A nanobody against a Bradyrhizobium PAS domain, mutation by mutation

The target was a PAS domain-containing protein from Bradyrhizobium, and the binder was a nanobody of 119 residues. Every structure and every binding outcome described here was computed, not measured at the bench, so whether any of these designs really binds is unknown. Residues are numbered sequentially along each chain as shown, not by an antibody scheme.

Target sequence: MVETPMTAIVRVDRNGAISHWNAAAEQLFGFTSLEAIGSALELIIPPPSHACHRDGFARYVESGISTLPETVVAVGRHKNGQPVRFQISTRAVLDELGAIAGVEGLMRAD

Starting nanobody: QVQLQESGGGLVQAGGSLRLSCAASGTTLRDIPMGWYRQAPGKQREWVAGILSPSFIDYADFVKGRFTISRDNAKNTVFLQMNSLKPEDTAVYYCNRMLVFGFDPPLPWGKGTQVTVSS

This is the structural model for those sequences.
């Protein structure tokens, strides 16, 4: 029987705090859900890129508009400090009134 | 206004080498994770290599051991040294920022630089 890789699912609120982190995300980034949930998404962002990421995240949350293809290759930081390259699709998470309440990323190791 | 200019491409025989350059104007590349991408006719643009710092570098499997990415922040320039070139490396090569978790838009794309590898 061949095991299929699971999709990593990471969800953050409007402030970029992690609200969902599944088992595949634990495997991809090395942090357990206990370590990740409640932490800022910068947990998996290389420190020199924190300001750039924060600015891009804020723009996305404000507009909900992305000019990116449906799936793109992006880079993050593993718990051990090494780069993690992954394919990602992102979408806005909406509240009952249609306002952006957060962002969800679906990722696979590349 | 931000502009990226790729150069250094050309026609080379299989097994040869080329060094690509990506110069930026209108913005500093310092602290921006930068990548090289390539696009062959009829195919989607694909990631080749990425760099943030000397200790944060990664490569696509199909170029590992053959290509080396580097940057010179004083020249606001990123480089791609391509060795042991193969016909399948034939493409237009572009530079741009790497997406950090997929939220940042790309910088305006340059025209790219054509690399053609003959057998």

In the starting model, the nanobody sat over a largely greasy surface formed by target helices, two neighboring strands and the loops beside them. Its third CDR loop did most of the work. Phe101 pointed into a hydrophobic patch of Leu41, Ile44, Phe86, Ile88 and Met107 on the target, while Phe103 lay among His53, Phe57, Tyr60, Thr90 and Val103. Between the loop and the target strand, the backbone of Leu99 was hydrogen-bonded to the backbone of Val75. From the second CDR, Leu52 rested on the target's Pro46 and Pro48, and Phe56 covered Pro46, Val75 and Pro83. The framework residue Trp47 lay against the target's Arg85. Each mutant below was compared with the best design so far, which at first was this one.

Checked M98E in silico; it looked like a large binder upgrade. Met98, in the third CDR, had rested on the target's Val75. Glu98 instead formed a salt bridge with the target's Arg85, and Asp58 of the binder now touched Pro83, although Asp104 lost its contact with Cys52. A plausible reason is charge: an acidic side chain can pair with the arginine, which methionine cannot. M98E was carried forward.

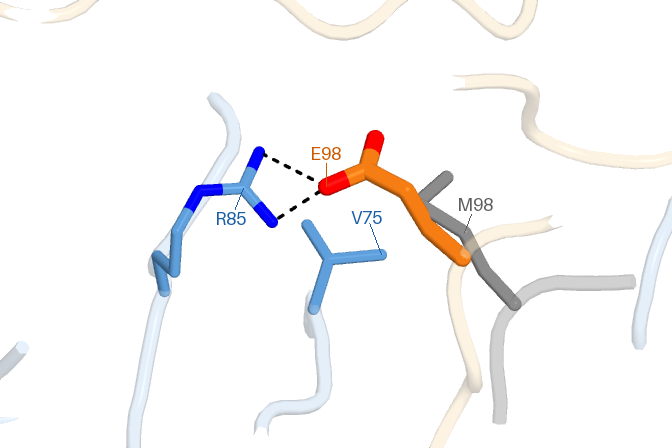
Close-up of M98E, with the old side chain in gray, the new one in orange, and target residues Val75 and Arg85 in blue. These views use one predicted model apiece and draw its polar contacts as dashes; the text follows the consensus of the predictions, so the two can differ.

The next mutation was F103V, also in the third CDR, and it seemed to hurt predicted binding. Phe103 had been packed against the target's Gly56, Phe57 and Tyr60, whereas Val103 made only faint contact with His53 and Leu68. Asp58 gained a salt bridge with Arg85, but Asp104 lost one with Arg59. The likely problem is size, since valine is too small to fill the space the aromatic ring had occupied. F103V was dropped.

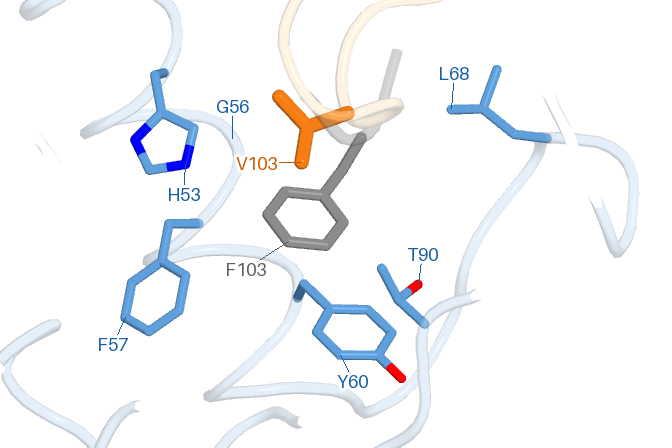
Close-up of F103V with target residues His53, Gly56, Phe57, Tyr60, Leu68 and Thr90.

Where F101L was made, this binder's predicted affinity was about preserved. Phe101 had been in contact with Ile88 of the target, and Leu101 settled against Leu41, Ile44, Ile45, His53 and Phe86. Both side chains are bulky and hydrophobic, which may be all this greasy pocket asks for. With no clear gain, Phe101 stayed.

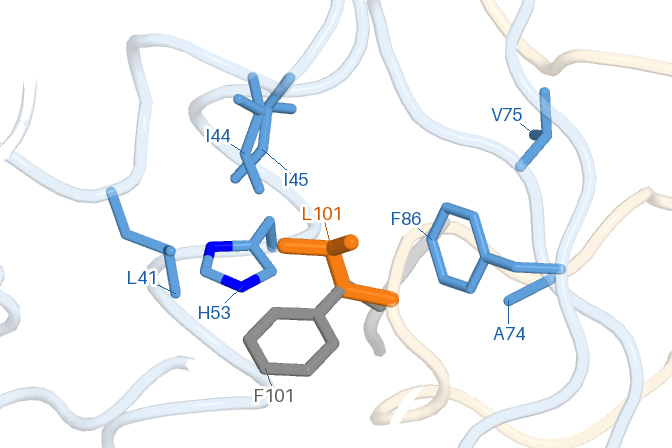
Close-up of F101L with target residues Leu41, Ile44, Ile45, His53, Ala74, Val75 and Phe86.

D58G, in the second CDR, was likely a wash, according to the prediction. Asp58 had lain against the target's Pro83, and glycine, having no side chain, kept only a trace of that contact. Elsewhere, Phe101 picked up Phe29. The aspartate's contact was modest to begin with, so losing it may have cost little. The best design so far kept Asp58.

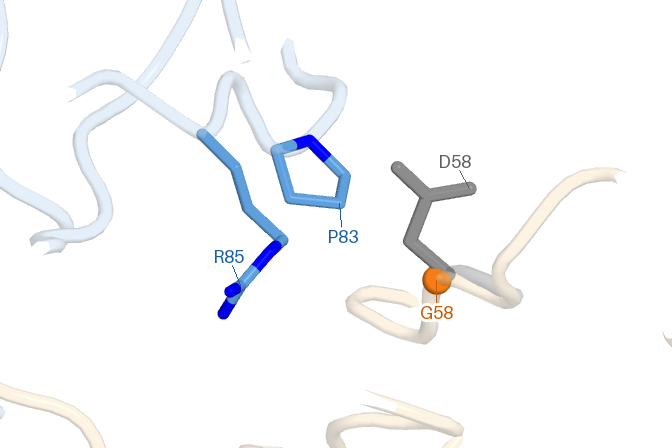
Close-up of D58G with target residues Pro83 and Arg85.

The F103I mutant returned to the aromatic position in the third CDR, and the predicted result was a loss relative to the best design so far. Ile103 did reach His53, Phe57 and Tyr60 on the target, giving up Gly56 from the set Phe103 had touched. Phe101 gained Phe29, while Val100 lost Ser49. Isoleucine is greasy but not aromatic, so a flat ring may suit the neighboring Phe57 and Tyr60 better. Phe103 was retained.

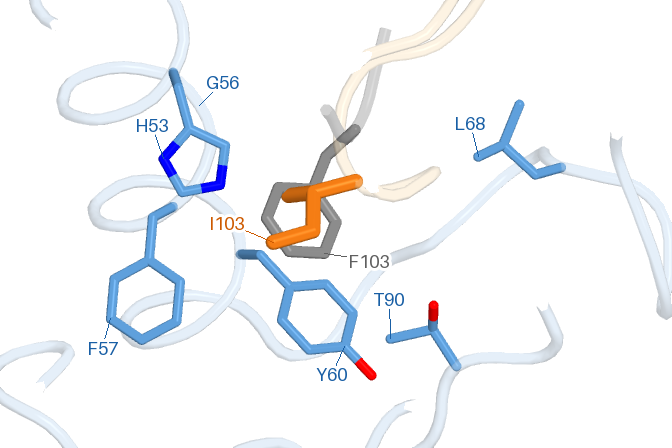
Close-up of F103I with target residues His53, Gly56, Phe57, Tyr60, Leu68 and Thr90.

Checked D58N in silico; it looked like a binder upgrade. Asn58 kept the contact with Pro83 that Asp58 had made, and Phe101 gained Phe29. Asparagine is close to aspartate in size but uncharged. Losing the charge cannot be the whole explanation, because D58G lost it too and gained nothing clear, and the contacts do not settle the matter. D58N joined M98E in the best design so far.

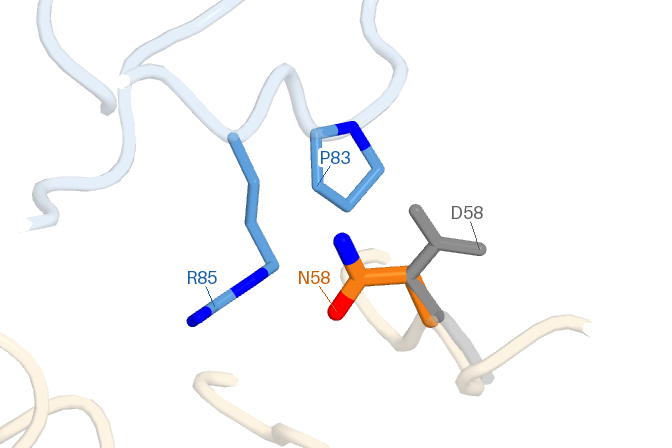
Close-up of D58N with target residues Pro83 and Arg85.

G102P, in the third CDR, seemed not to matter for predicted binding. Gly102 had only grazed Leu68, Val72 and Ala74 of the target, and Pro102 had no lasting contact at all. Next to it, Phe101 gave up Phe29, Ile44 and Ile45 and gained Phe57. The glycine had little contact to lose, which may be why the change was tolerated. It was not adopted.

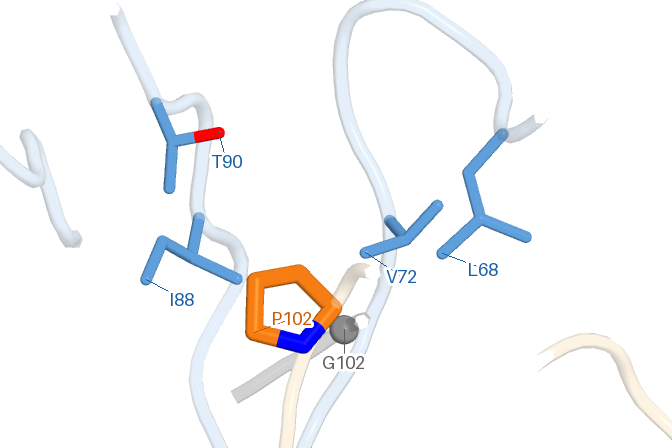
Close-up of G102P with target residues Leu68, Val72, Ile88 and Thr90.

Where N58Y was made, this binder's predicted affinity slipped, and by a large margin. On its own, Tyr58 touched more of the target than Asn58 had, adding Val75 and Arg85 to Pro83. Its neighbors fared less well: Phe56 lost Val75 and Arg77, and Asp31 lost Pro48, although Ser53 gained Pro48. The bulky tyrosine may have crowded Phe56 away from part of its site. Asn58 stayed.

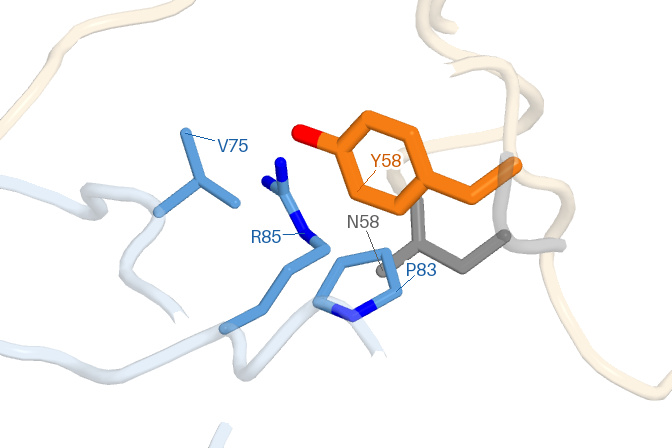
Close-up of N58Y with target residues Val75, Pro83 and Arg85.

D31M, in the first CDR, was likely a setback by the model's reckoning. Asp31 had rested against the target's Pro48, and Met31 did the same, with no other change of note. The contacts therefore do not explain the result. The mutation does swap a charged side chain for a greasy one, but nothing in the model shows why that would matter here. Asp31 was kept.

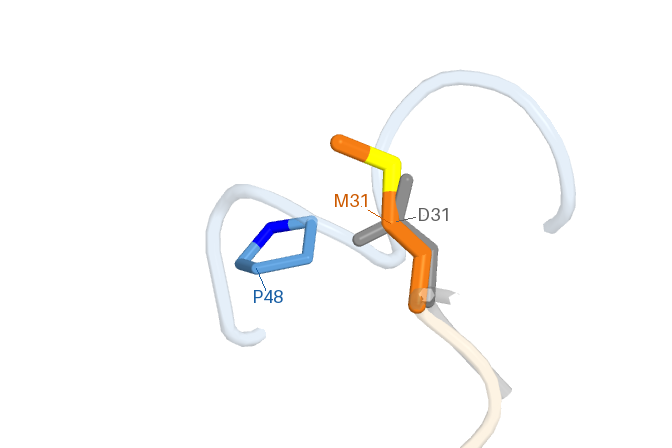
Close-up of D31M with target residue Pro48.

F103I was then made again, this time in the background that also carried D58N, and the prediction was again a loss relative to the best design so far. Phe103 had touched His53, Gly56, Phe57 and Tyr60; Ile103 held the first three but lost Tyr60. That fits the earlier inference that an aromatic ring serves this spot better than a branched aliphatic chain. Phe103 remained.

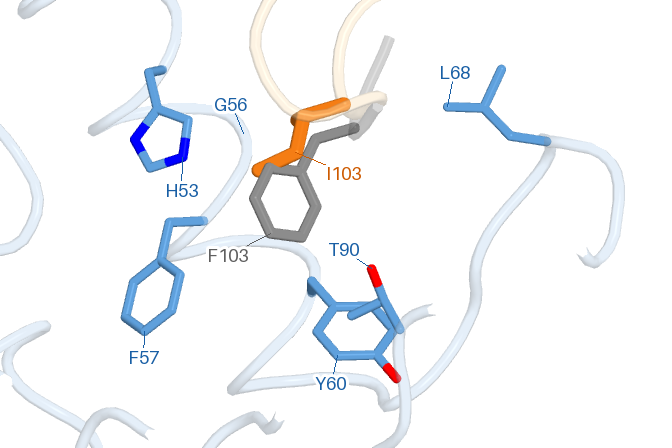
Close-up of F103I in the later background, with target residues His53, Gly56, Phe57, Tyr60, Leu68 and Thr90.

Checked P33I in silico; it looked like a binder upgrade. Pro33, in the first CDR, had made only marginal contact with the target's Ser49. Ile33 lay against Val75 instead, and Glu98 also came into contact with Val75. The likely benefit is one hydrophobic side chain meeting another. P33I was carried forward alongside M98E and D58N.

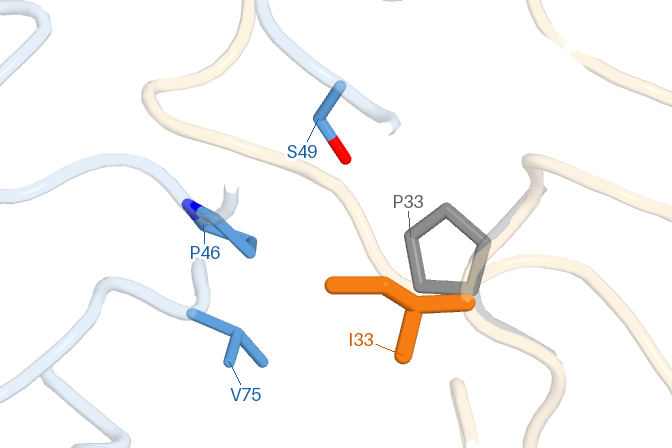
Close-up of P33I with target residues Pro46, Ser49 and Val75.

F56M, in the second CDR, seemed to hurt predicted binding badly. Phe56 had covered Pro46, Val75, Arg77, Gln82 and Pro83 on the target. Met56 kept Pro46, Arg77 and Pro83 but lost Val75 and Gln82. Methionine is hydrophobic and fairly long, so what it probably lacks is the broad face of the ring. Phe56 was kept.

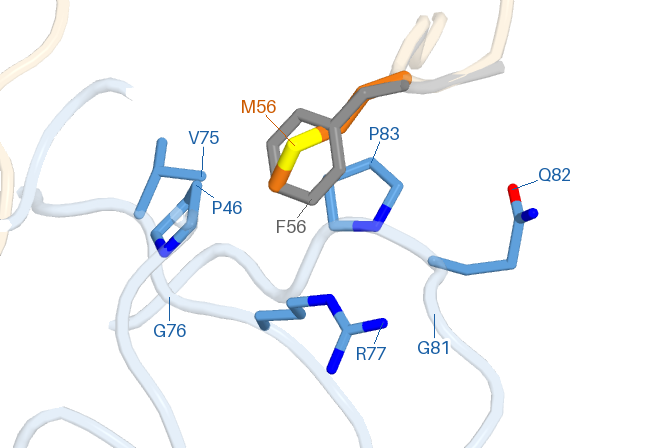
Close-up of F56M with target residues Pro46, Val75, Gly76, Arg77, Gly81, Gln82 and Pro83.

Where L52V was made, this binder's predicted affinity slipped. Leu52, in the second CDR, had spanned Pro46 and Pro48 of the target, and the shorter Val52 reached only Pro48. The backbone of Ser55 also lost its hydrogen bond to Gln82, and Phe101 lost Phe29. The missing length of side chain is a reasonable suspect. Leu52 stayed.

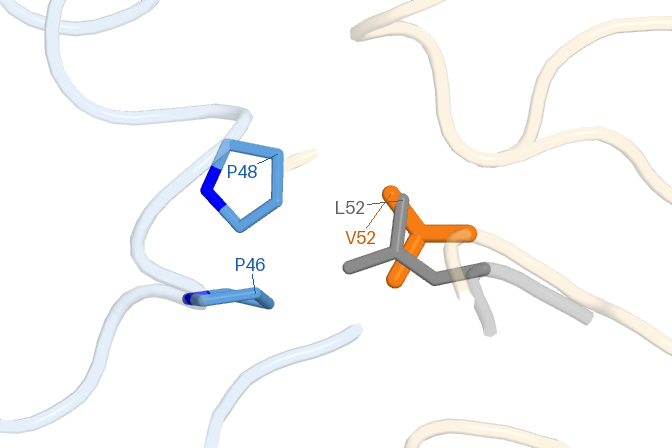
Close-up of L52V with target residues Pro46 and Pro48.

F56S was likely a serious setback, again as predicted. It replaced the same Phe56 with a small polar side chain, and the model could not place the mutant on the target with any confidence, so there are no contacts to compare. Serine offers neither the bulk nor the greasiness of phenylalanine, which may be why the modelled complex lost its definition. Phe56 was kept once more.

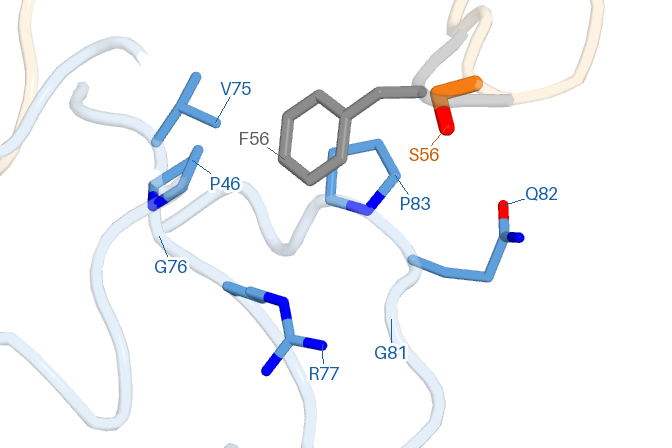
Close-up of F56S with target residues Pro46, Val75, Gly76, Arg77, Gly81, Gln82 and Pro83.

F101L was also revisited, now with all three carried mutations present, and the predicted binding was about on a par with the best design so far. Phe101 had touched Phe29, Ile44, Ile45, Phe86 and Ile88. Leu101 kept Ile44, Ile45 and Phe86, and exchanged the other two for Leu41 and His53. As before, one large hydrophobic side chain seemed able to stand in for the other. Phe101 stayed.

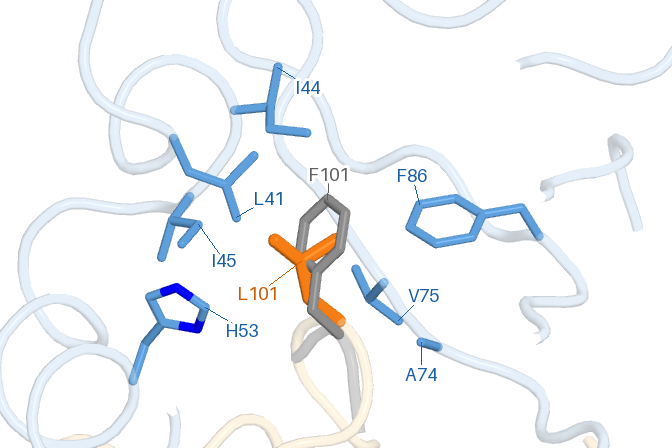
Close-up of F101L in the later background, with target residues Leu41, Ile44, Ile45, His53, Ala74, Val75 and Phe86.

Checked P105D in silico; it looked like a wash. Pro105, in the third CDR, had rested on the target's Cys52, whereas Asp105 came only loosely near Arg59. The hydrogen bond from the Ser55 backbone to Gln82 was lost as well. Since the prediction hardly moved, the proline's contact was probably not carrying much of the binding. Pro105 was retained.

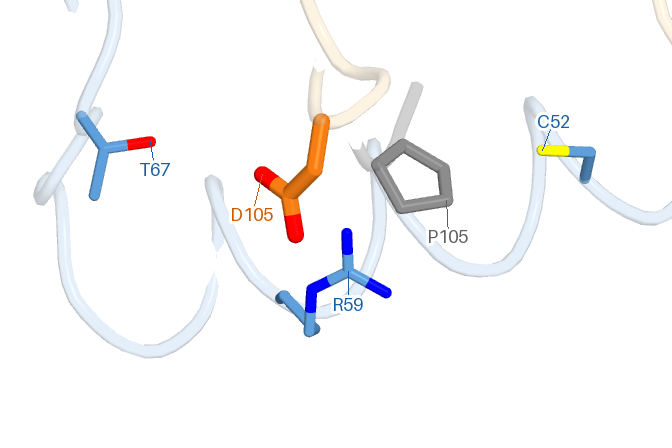
Close-up of P105D with target residues Cys52, Arg59 and Thr67.

V100Y, in the third CDR, seemed to hurt predicted binding. Val100 had sat against Ile45 and Ser49 of the target. Tyr100 kept both and added a hydrogen bond to Ser49, and the Asp31 backbone gained one to Ser49 too. Phe101 exchanged Phe29 for Leu41, and Phe103 picked up Val103. On contacts alone this should not look worse; the extra bulk may carry a cost that they do not show. Val100 stayed.

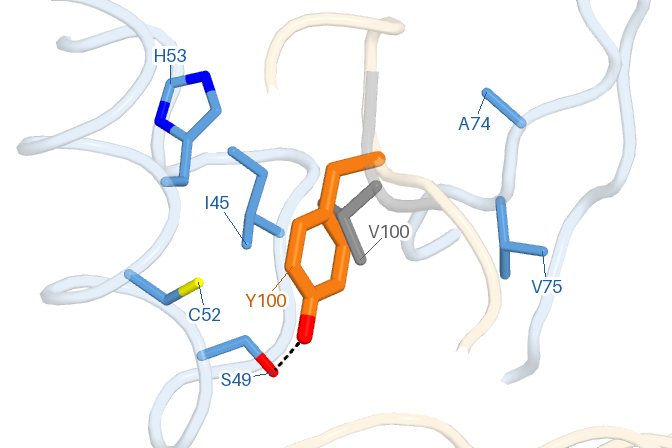
Close-up of V100Y with target residues Ile45, Ser49, Cys52, His53, Ala74 and Val75.

The best design overall was therefore the one carrying M98E, D58N and P33I, predicted to bind far better than the starting nanobody.

Final nanobody: QVQLQESGGGLVQAGGSLRLSCAASGTTLRDIIMGWYRQAPGKQREWVAGILSPSFINYADFVKGRFTISRDNAKNTVFLQMNSLKPEDTAVYYCNRELVFGFDPPLPWGKGTQVTVSS

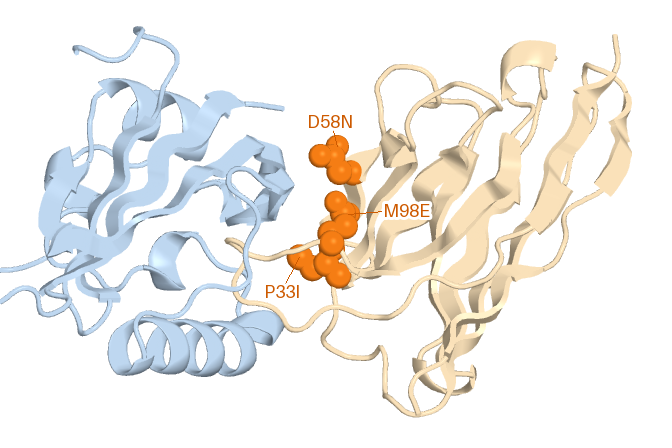
The whole final complex, with the target in pale blue, the binder in pale orange, and the side chains that differ from the start as orange spheres.

Taken together, the predictions favor a binder that meets this target with well-placed greasy side chains and one acidic one. Position 56 appears the most demanding: it wants phenylalanine over Pro46, Val75 and Pro83, and both methionine and serine were predicted to be far worse. Position 103 also wants phenylalanine, beside Phe57 and Tyr60, as valine and isoleucine both fell short. Position 101 is more forgiving and accepts either phenylalanine or leucine in its hydrophobic pocket. At position 52, leucine is favored over the shorter valine.

Near the target's Arg85, a glutamate at position 98 is favored, most likely for its salt bridge. Isoleucine at position 33 suits Val75 better than proline did. Position 58 calls for something modest: asparagine came out ahead of aspartate, glycine was no clear improvement on aspartate, and tyrosine was much worse than asparagine despite touching more of the target. Valine at 100 and aspartate at 31 are best left alone, though the contacts do not say why, and only one replacement was tried at each. Positions 102 and 105 tolerated the single change each received. The things to avoid are trimming the aromatic side chains at 56 and 103, and adding bulk at 58 or 100 on the strength of extra contacts alone.